The target is the LysR regulatory protein from Pseudomonas.

Target sequence: MQNQSAGHMKTHFFKVVQTVAQHGSFSEAAAILGCSQSNISYAIKEVEDFFEKRLFIRSRTGCTLTPEGKVISQTLGNIMATLEQLKKMGSVAASPFITTRTSARPA

Starting nanobody, numbered sequentially along the chain: QLQLVESGGGLVQAGGSLRLSCTASGSALAMGWFRQGPGKEREFVASIIIRNGATYYVDSVKGRFTISRDNAKNTLYLQMNSLKSEDTAVYYCAAYTLRGDELVRHWGKGTRVTVSS

Here is the predicted structure of the unmutated complex.
């Protein structure tokens, strides 16, 4: 009944994945993001549950992305970064709105 | 309510080619392909960012598979060349949208690809 969480995730959790990957450490990511290491672990688990894959290989001294985690994280990171850049650049000058004239107009 | 309809699957000899299609009923930020082989977990294959065309591939298909999109038809393609028996799977189209502060993944129903030796 309520087991649909695998179909969506908070985009804030993706920033957690990027920060952990960049620094190789859950504790360092916690310090950088201003939250607890428990919050880091929770966010990572939520993203891994969304993709049904482990994104990180953890060790005593840190962590690295799995091969699958690297590709998935890069794809999602590009999505989010592109959107943020387009919102900043395009809110004034862009026409989202320069649509190619096709028969299938977006709603 | 984003709907995704895949087609183009079938039986093909090893070394052969197939092109999969996925038609979307609306706009997405990104689209991609996943596959699930017999007795295996679903795995990422390829993705494309709709606005800028950037593409990403899992290493096992690089150089053999090409993801692309037809701007006029709102249709995603996966060109699969040099097919191997390991590529046998149900291939699922995926699309990613934003709903408020959440990334939402939408799945198609899948299209079966069987590669015979």

Every structure described here, and every gain, loss or lack of change, is a computed estimate rather than a measurement.

## Design 1: positions 47 and 99

The nanobody's serine 47, at the start of its second binding loop (CDR2), goes to asparagine, and arginine 99, in the third loop (CDR3), goes to threonine. The starting nanobody cannot be placed reliably on the target, so what these residues touch is unknown. Predicted affinity holds about level, and the start remains the current lead. The mutant's placement is uncertain too, leaving no contacts to interpret.

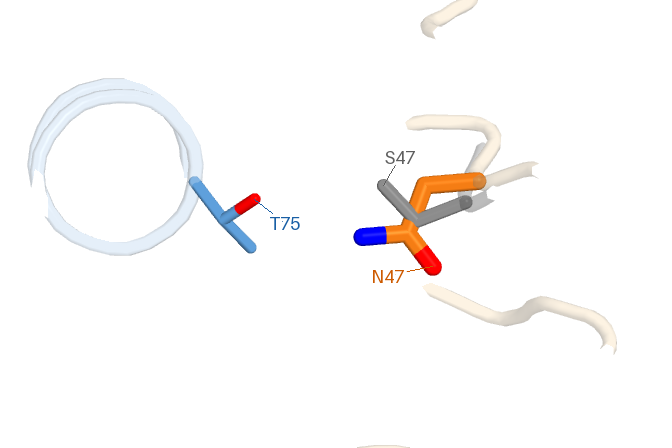
Serine 47 to asparagine, with the old side chain in gray, the new one in orange and target Thr75 in blue. Dashes in these pictures mark polar contacts in a single prediction; the description keeps to bonds found in a majority of the models.

## Design 2: positions 101 and 102

Two acidic CDR3 residues become neutral: aspartate 101 to glutamine and glutamate 102 to serine. By the score, the design is comparable to the current lead. No dependable binding mode emerges, and removing both charges shows neither a benefit nor a cost.

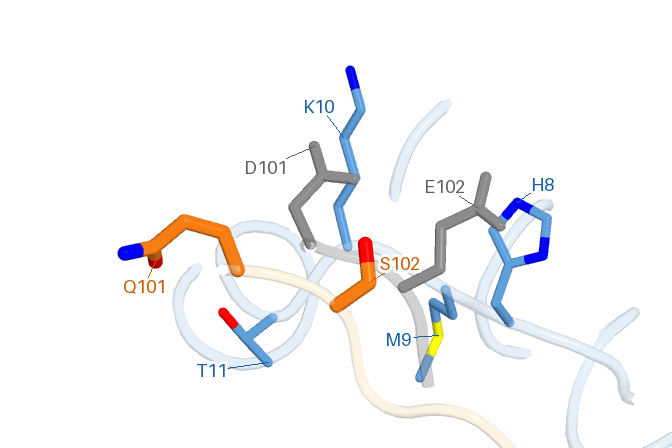
Aspartate 101 to glutamine and glutamate 102 to serine, with target His8, Met9, Lys10 and Thr11.

## Design 3: positions 29 and 49

Leucine 29 to isoleucine moves a side-chain branch in the first loop (CDR1), while isoleucine 49 to phenylalanine puts an aromatic ring in CDR2. Predicted affinity is essentially unchanged. Both positions stay hydrophobic, and reshaping them does not settle where the nanobody sits.

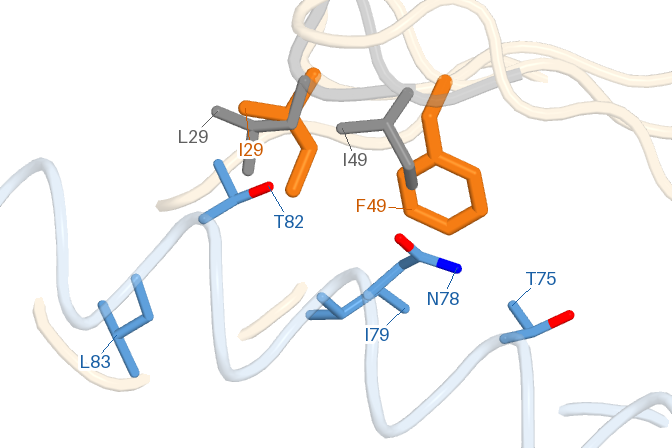
Leucine 29 to isoleucine and isoleucine 49 to phenylalanine, with target Thr75, Asn78, Ile79, Thr82 and Leu83.

## Design 4: positions 49 and 101

Isoleucine 49 to histidine makes CDR2 more polar, and aspartate 101 to tryptophan trades a small acid for the largest side chain. Predicted affinity falls. Without a trustworthy structure, the loss cannot be traced to either mutation.

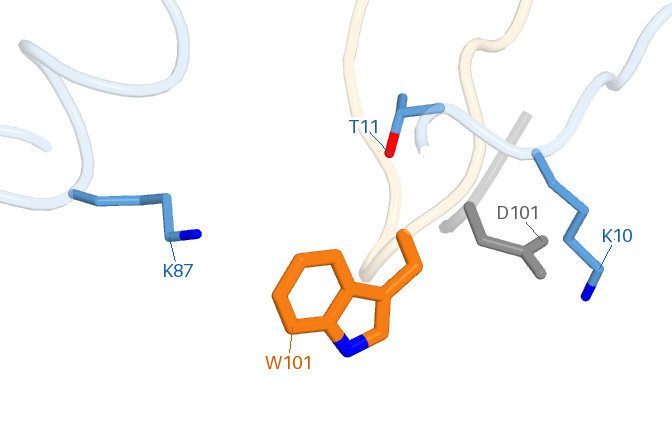
Aspartate 101 to tryptophan, with target Lys10, Thr11 and Lys87.

## Design 5: positions 101 and 103

CDR3 receives aspartate 101 to threonine and leucine 103 to isoleucine. The result is inferior by the score. Both new side chains branch close to the backbone and might alter the loop's preferred shape, but there are no reliable contacts to support that guess.

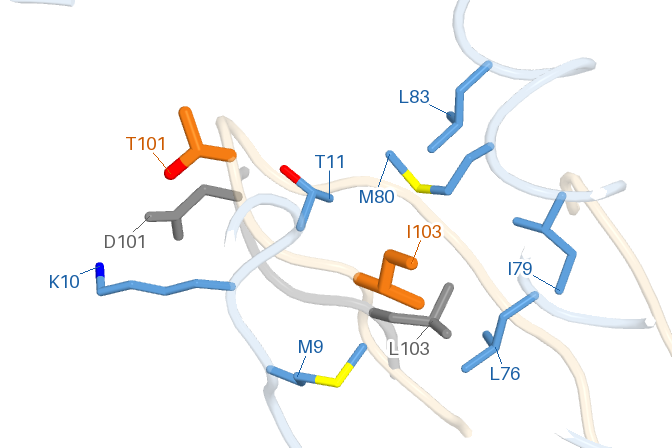
Aspartate 101 to threonine and leucine 103 to isoleucine, with target residues including Met9, Lys10, Thr11 and Ile79.

## Design 6: positions 47 and 103

Serine 47 to glutamine and leucine 103 to asparagine each introduce an amide. Predicted affinity falls, and the placement remains unresolved. Both designs that replace Leu103 have lost ground, which hints that this leucine is useful, although each carries a second mutation.

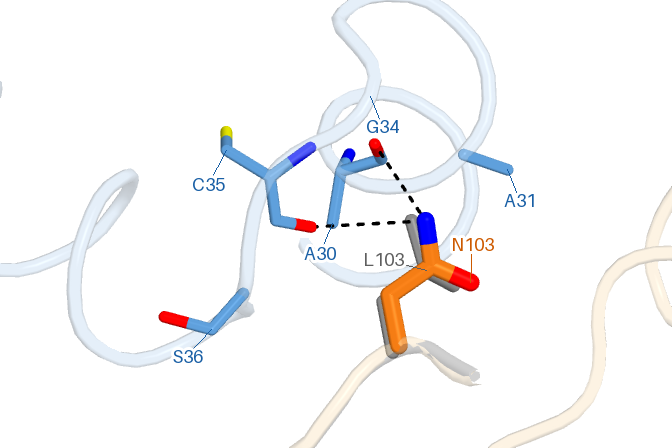
Leucine 103 to asparagine, with the old binder overlaid on the new pose beside target Ala30, Ala31, Gly34, Cys35 and Ser36.

## Design 7: positions 29 and 101

Leucine 29 to tyrosine adds bulk to CDR1, and aspartate 101 to glycine removes a CDR3 side chain altogether. By the score, this is inferior to the current lead. Glycine can make a loop more costly to order on binding, though the modelled complex is too uncertain to show a cause.

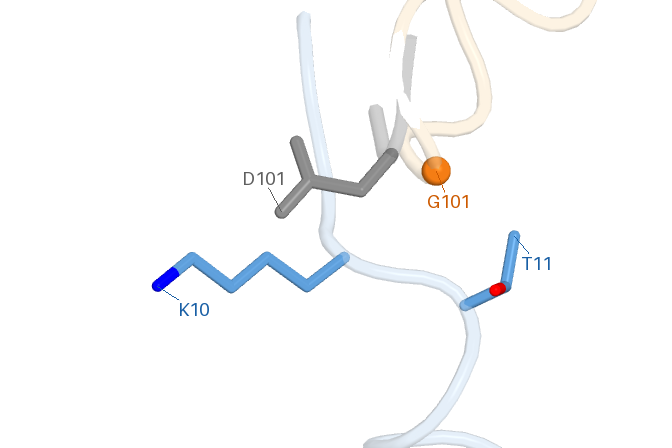
Aspartate 101 to glycine, with target Lys10 and Thr11.

## Design 8: positions 30 and 47

Two small nanobody residues become larger and branched: alanine 30 to isoleucine in CDR1, and serine 47 to threonine. Predicted affinity falls. Space may be limited at one or both sites, but no firm contacts are available to confirm crowding.

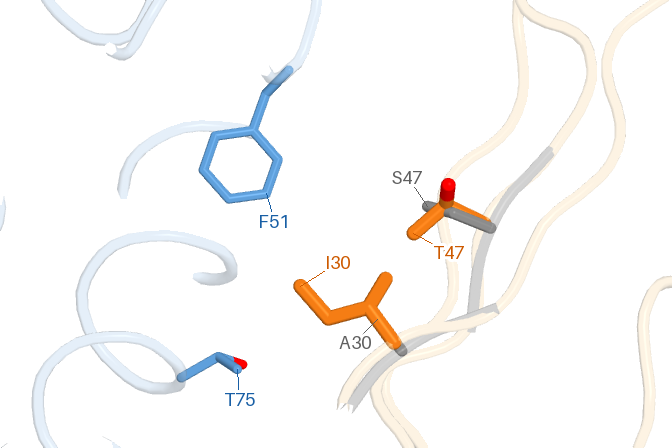
Alanine 30 to isoleucine and serine 47 to threonine, with the old binder overlaid on the new pose beside target Phe51 and Thr75.

## Design 9: positions 96 and 99

Tyrosine 96 to aspartate and arginine 99 to serine strip a ring from CDR3 and make the loop more negative. The design proves inferior by the score. Its position on the target is unclear, and the effects of size and charge cannot be separated.

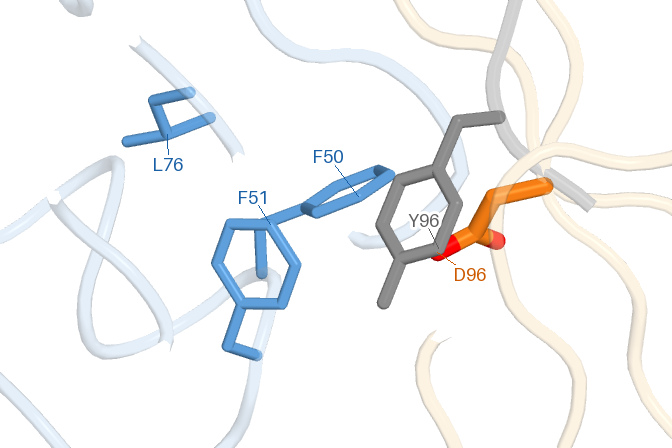
Tyrosine 96 to aspartate, with target Phe50, Phe51 and Leu76.

## Design 10: positions 29 and 52

Leucine 29 to tryptophan in CDR1 is paired with asparagine 52 to threonine in CDR2. Predicted affinity falls, with no credible interface to explain why. Neither large aromatic tried at position 29 has been part of an improvement, and the start is still the current lead.

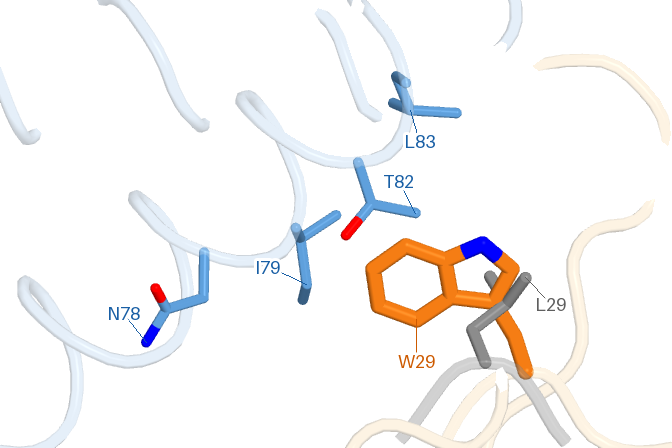
Leucine 29 to tryptophan, with target Asn78, Ile79, Thr82 and Leu83.

## Design 11: positions 51 and 98

Arginine 51 to alanine removes a long, charged side chain from CDR2, and leucine 98 to valine shortens a hydrophobic one in CDR3. Predicted affinity rises, and this design becomes the current lead, carrying both mutations forward.

The nanobody now has a placement firm enough to read. Val98 rests against target Leu83, while Ala51 only grazes target Thr82 on the same helix. Since alanine offers so little contact, the benefit may come from removing an arginine that fits poorly there, though neither mutation is tested alone.

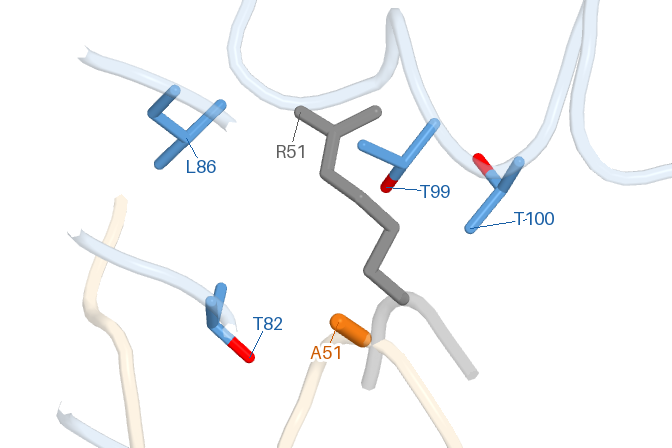
Arginine 51 to alanine, with target Thr82, Leu86, Thr99 and Thr100.

## Design 12: positions 49 and 52

The mutations are isoleucine 49 to histidine and asparagine 52 to threonine. In the current lead both old residues meet target Asn78, Ile49 through packing and Asn52 through a hydrogen bond. Predicted affinity falls sharply, and the defined binding mode is lost. A polar ring may be a poor substitute for isoleucine's nonpolar surface, and threonine may not reach asparagine's partner, so the pair could disturb CDR2's hold on the helix.

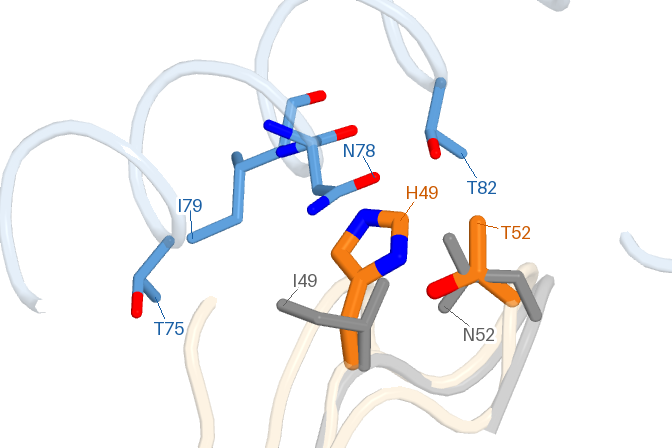
Isoleucine 49 to histidine and asparagine 52 to threonine, overlaid on the earlier pose with target Thr75, Asn78, Ile79 and Thr82.

## Design 13: positions 98 and 105

Valine 98 returns to leucine, and arginine 105, late in CDR3, goes to tyrosine. Val98 touches target Leu83. Arg105 pairs backbone to backbone with target Gly7, and it both lies against target Phe50 and hydrogen-bonds to that residue's backbone.

The design is far inferior by the score and cannot be positioned with confidence. A rigid tyrosine ring may not fit where flexible arginine does, although the longer side chain at 98 could also contribute.

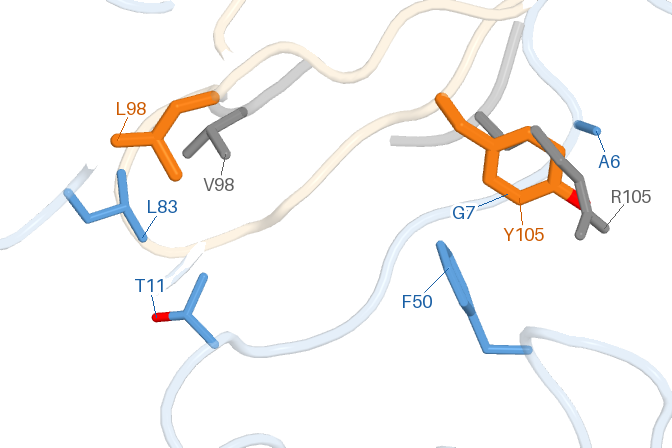
Valine 98 to leucine and arginine 105 to tyrosine, with target Ala6, Gly7, Thr11, Phe50 and Leu83.

## Design 14: positions 96 and 105

Tyrosine 96 to phenylalanine removes a hydroxyl, and arginine 105 to leucine removes a charge. Both old residues lean on target Phe50, and Arg105 also makes its hydrogen bonds to the target backbone. Predicted affinity rises sharply, making this the current lead, with both mutations added to Ala51 and Val98.

Phe96 now nestles against target Phe51 and Ile79. Leu105 gives up the hydrogen bond to target Phe50, but keeps the backbone pairing with target Gly7 and contacts both target Phe50 and Phe51. The nanobody's framework joins in: Phe34 meets target Phe51, and Phe44 gains packing with target Ile72 and a backbone hydrogen bond to target Glu68. Burying polar groups costs them their contact with water, so nonpolar replacements probably suit this oily patch better. The credit belongs to the pair.

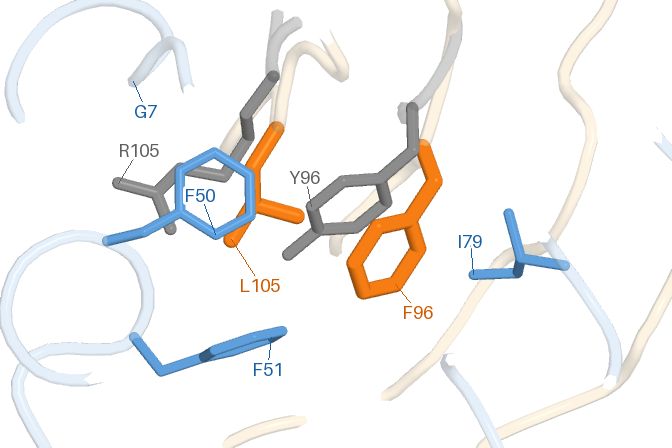
Tyrosine 96 to phenylalanine and arginine 105 to leucine, with target Gly7, Phe50, Phe51 and Ile79.

## Design 15: positions 30 and 105

Alanine 30, which touches target Ile79, goes to isoleucine, and leucine 105, which covers target Phe50 and Phe51, returns to arginine. Predicted affinity falls steeply, and no reliable placement survives. Isoleucine may crowd the helix while arginine brings charge back to the aromatic patch. Design 11 holds a defined pose with Arg105, so that residue may not be the whole explanation.

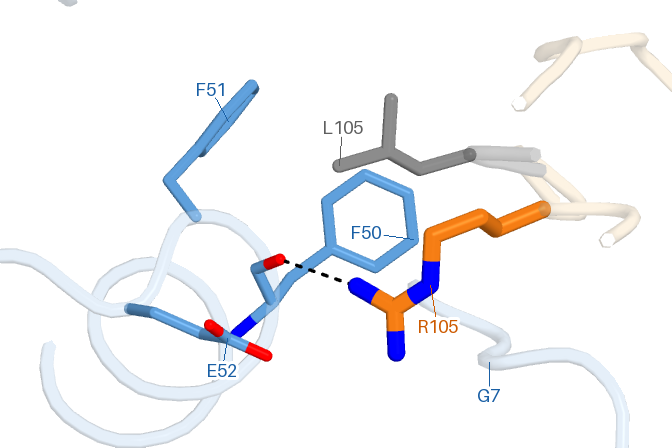
Leucine 105 to arginine, with target Gly7, Phe50, Phe51 and Glu52.

## Design 16: positions 30 and 47

Alanine 30 to phenylalanine is combined with serine 47 to asparagine. Ala30 sits against target Ile79, and Ser47 both touches and hydrogen-bonds to target Thr75. By the score the result is far inferior, and its binding mode is uncertain.

Every design that enlarges Ala30 has done worse, which suggests a tight space, although each includes another mutation. Asn47 appears without a net cost in design 1, but that design has no defined interface to disrupt.

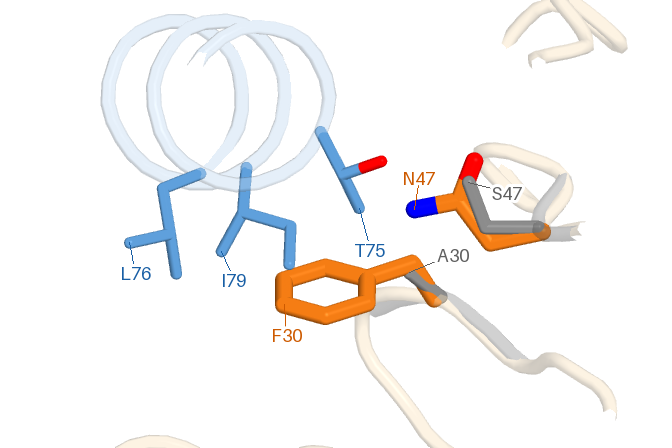
Alanine 30 to phenylalanine and serine 47 to asparagine, overlaid on the earlier pose with target Thr75, Leu76 and Ile79.

## Design 17: positions 52 and 56

Asparagine 52 goes to serine, and tyrosine 56, at the far end of CDR2, goes to leucine. Both old residues hydrogen-bond to target Asn78, and Tyr56 also lies across target Gln74, Thr75 and Asn78. Predicted affinity stays about the same, so the current lead is kept.

Ser52 makes no consistent contact, while Leu56 still reaches target Gln74 and Thr75. Elsewhere, Ile49 picks up target Ile79, Phe96 picks up target Phe50, and the nanobody's Glu43 no longer sits close to the like charge of target Glu68. These shifts may offset the lost hydrogen bonds, or those bonds may be worth little. Either way, Asn52 looks replaceable, which casts more suspicion on His49 in design 12.

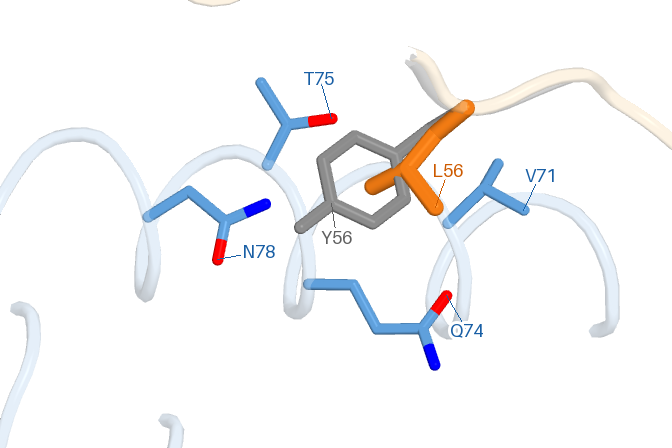
Tyrosine 56 to leucine, with target Val71, Gln74, Thr75 and Asn78.

## Design 18: positions 54 and 98

Alanine 54 to aspartate changes a CDR2 residue that just brushes target Asn78, and valine 98 to leucine changes one resting on target Leu83. The design is on a par with the current lead by the score, and neither mutation is kept.

Asp54 hydrogen-bonds to target Asn78, and Leu98 preserves the contact with target Leu83. However, Phe34 loses target Phe51, and Glu102 loses its hydrogen bond to target His8, so gains and losses may cancel. Leucine's apparent acceptability at 98 points tentatively to position 51 for the rise in design 11 and to position 105 for the fall in design 13.

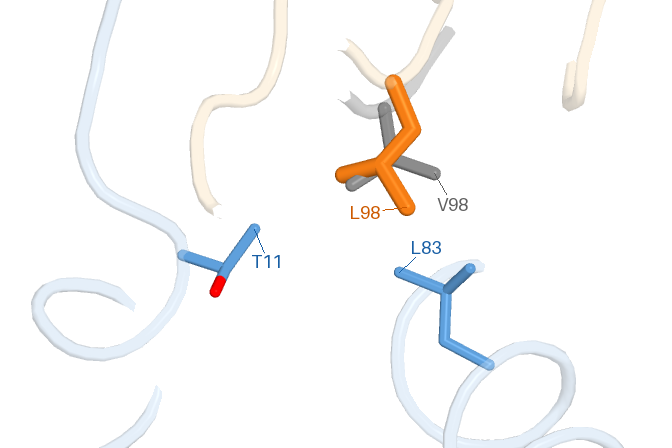
Valine 98 to leucine, with target Thr11 and Leu83.

## The resulting nanobody

The best design overall is design 14, which carries arginine 51 to alanine, tyrosine 96 to phenylalanine, leucine 98 to valine and arginine 105 to leucine. Its predicted affinity is far above that of the start, and its interface is modelled with moderate confidence.

Final sequence: QLQLVESGGGLVQAGGSLRLSCTASGSALAMGWFRQGPGKEREFVASIIIANGATYYVDSVKGRFTISRDNAKNTLYLQMNSLKSEDTAVYYCAAFTVRGDELVLHWGKGTRVTVSS

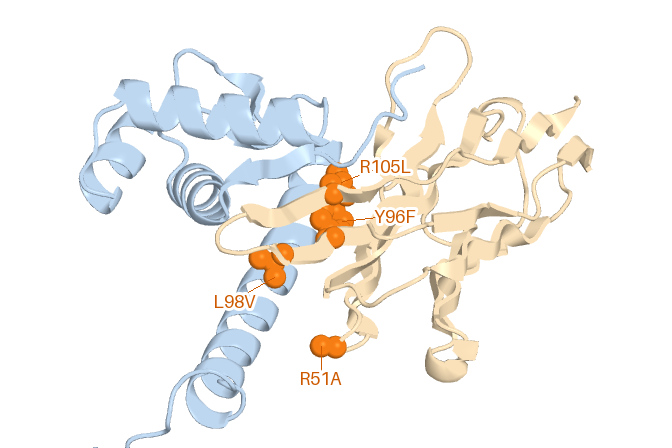
The whole final complex, with the target in pale blue, the nanobody in pale orange and side chains that differ from the start as orange spheres.

The predictions favor a hydrophobic center over target Phe50, Phe51 and Ile79. The nanobody supplies it with phenylalanine at 96 and leucine at 105, supported by Leu29, Ala30, Phe34 and Leu103. Further along the target helix, a small neutral residue at 51 appears to suit target Thr82, and either valine or leucine at 98 can cover target Leu83.

Around that center, the modelled CDR3 pairs its backbone at 101, 103 and 105 with target Thr11, Met9 and Gly7, while Asp101 and Glu102 form salt bridges with target Lys10. Ser47 provides a small hydrogen-bonding side chain for target Thr75, and Phe44, Ile49 and Tyr56 pack along the same helix. Framework residues Glu41 and Arg42 pair with target Lys53 and Glu52, although no mutation tests these salt bridges. Positions 52, 54 and 56 seem more forgiving, since designs that add or remove their hydrogen bonds to target Asn78 come out level.

Because the mutations come in pairs, advice on any single position is an inference. With that limit, the predictions favor keeping 30 and 47 small, 49 hydrophobic and 103 as leucine, and avoiding arginine at 51, a charge at 96, and arginine or tyrosine at 105.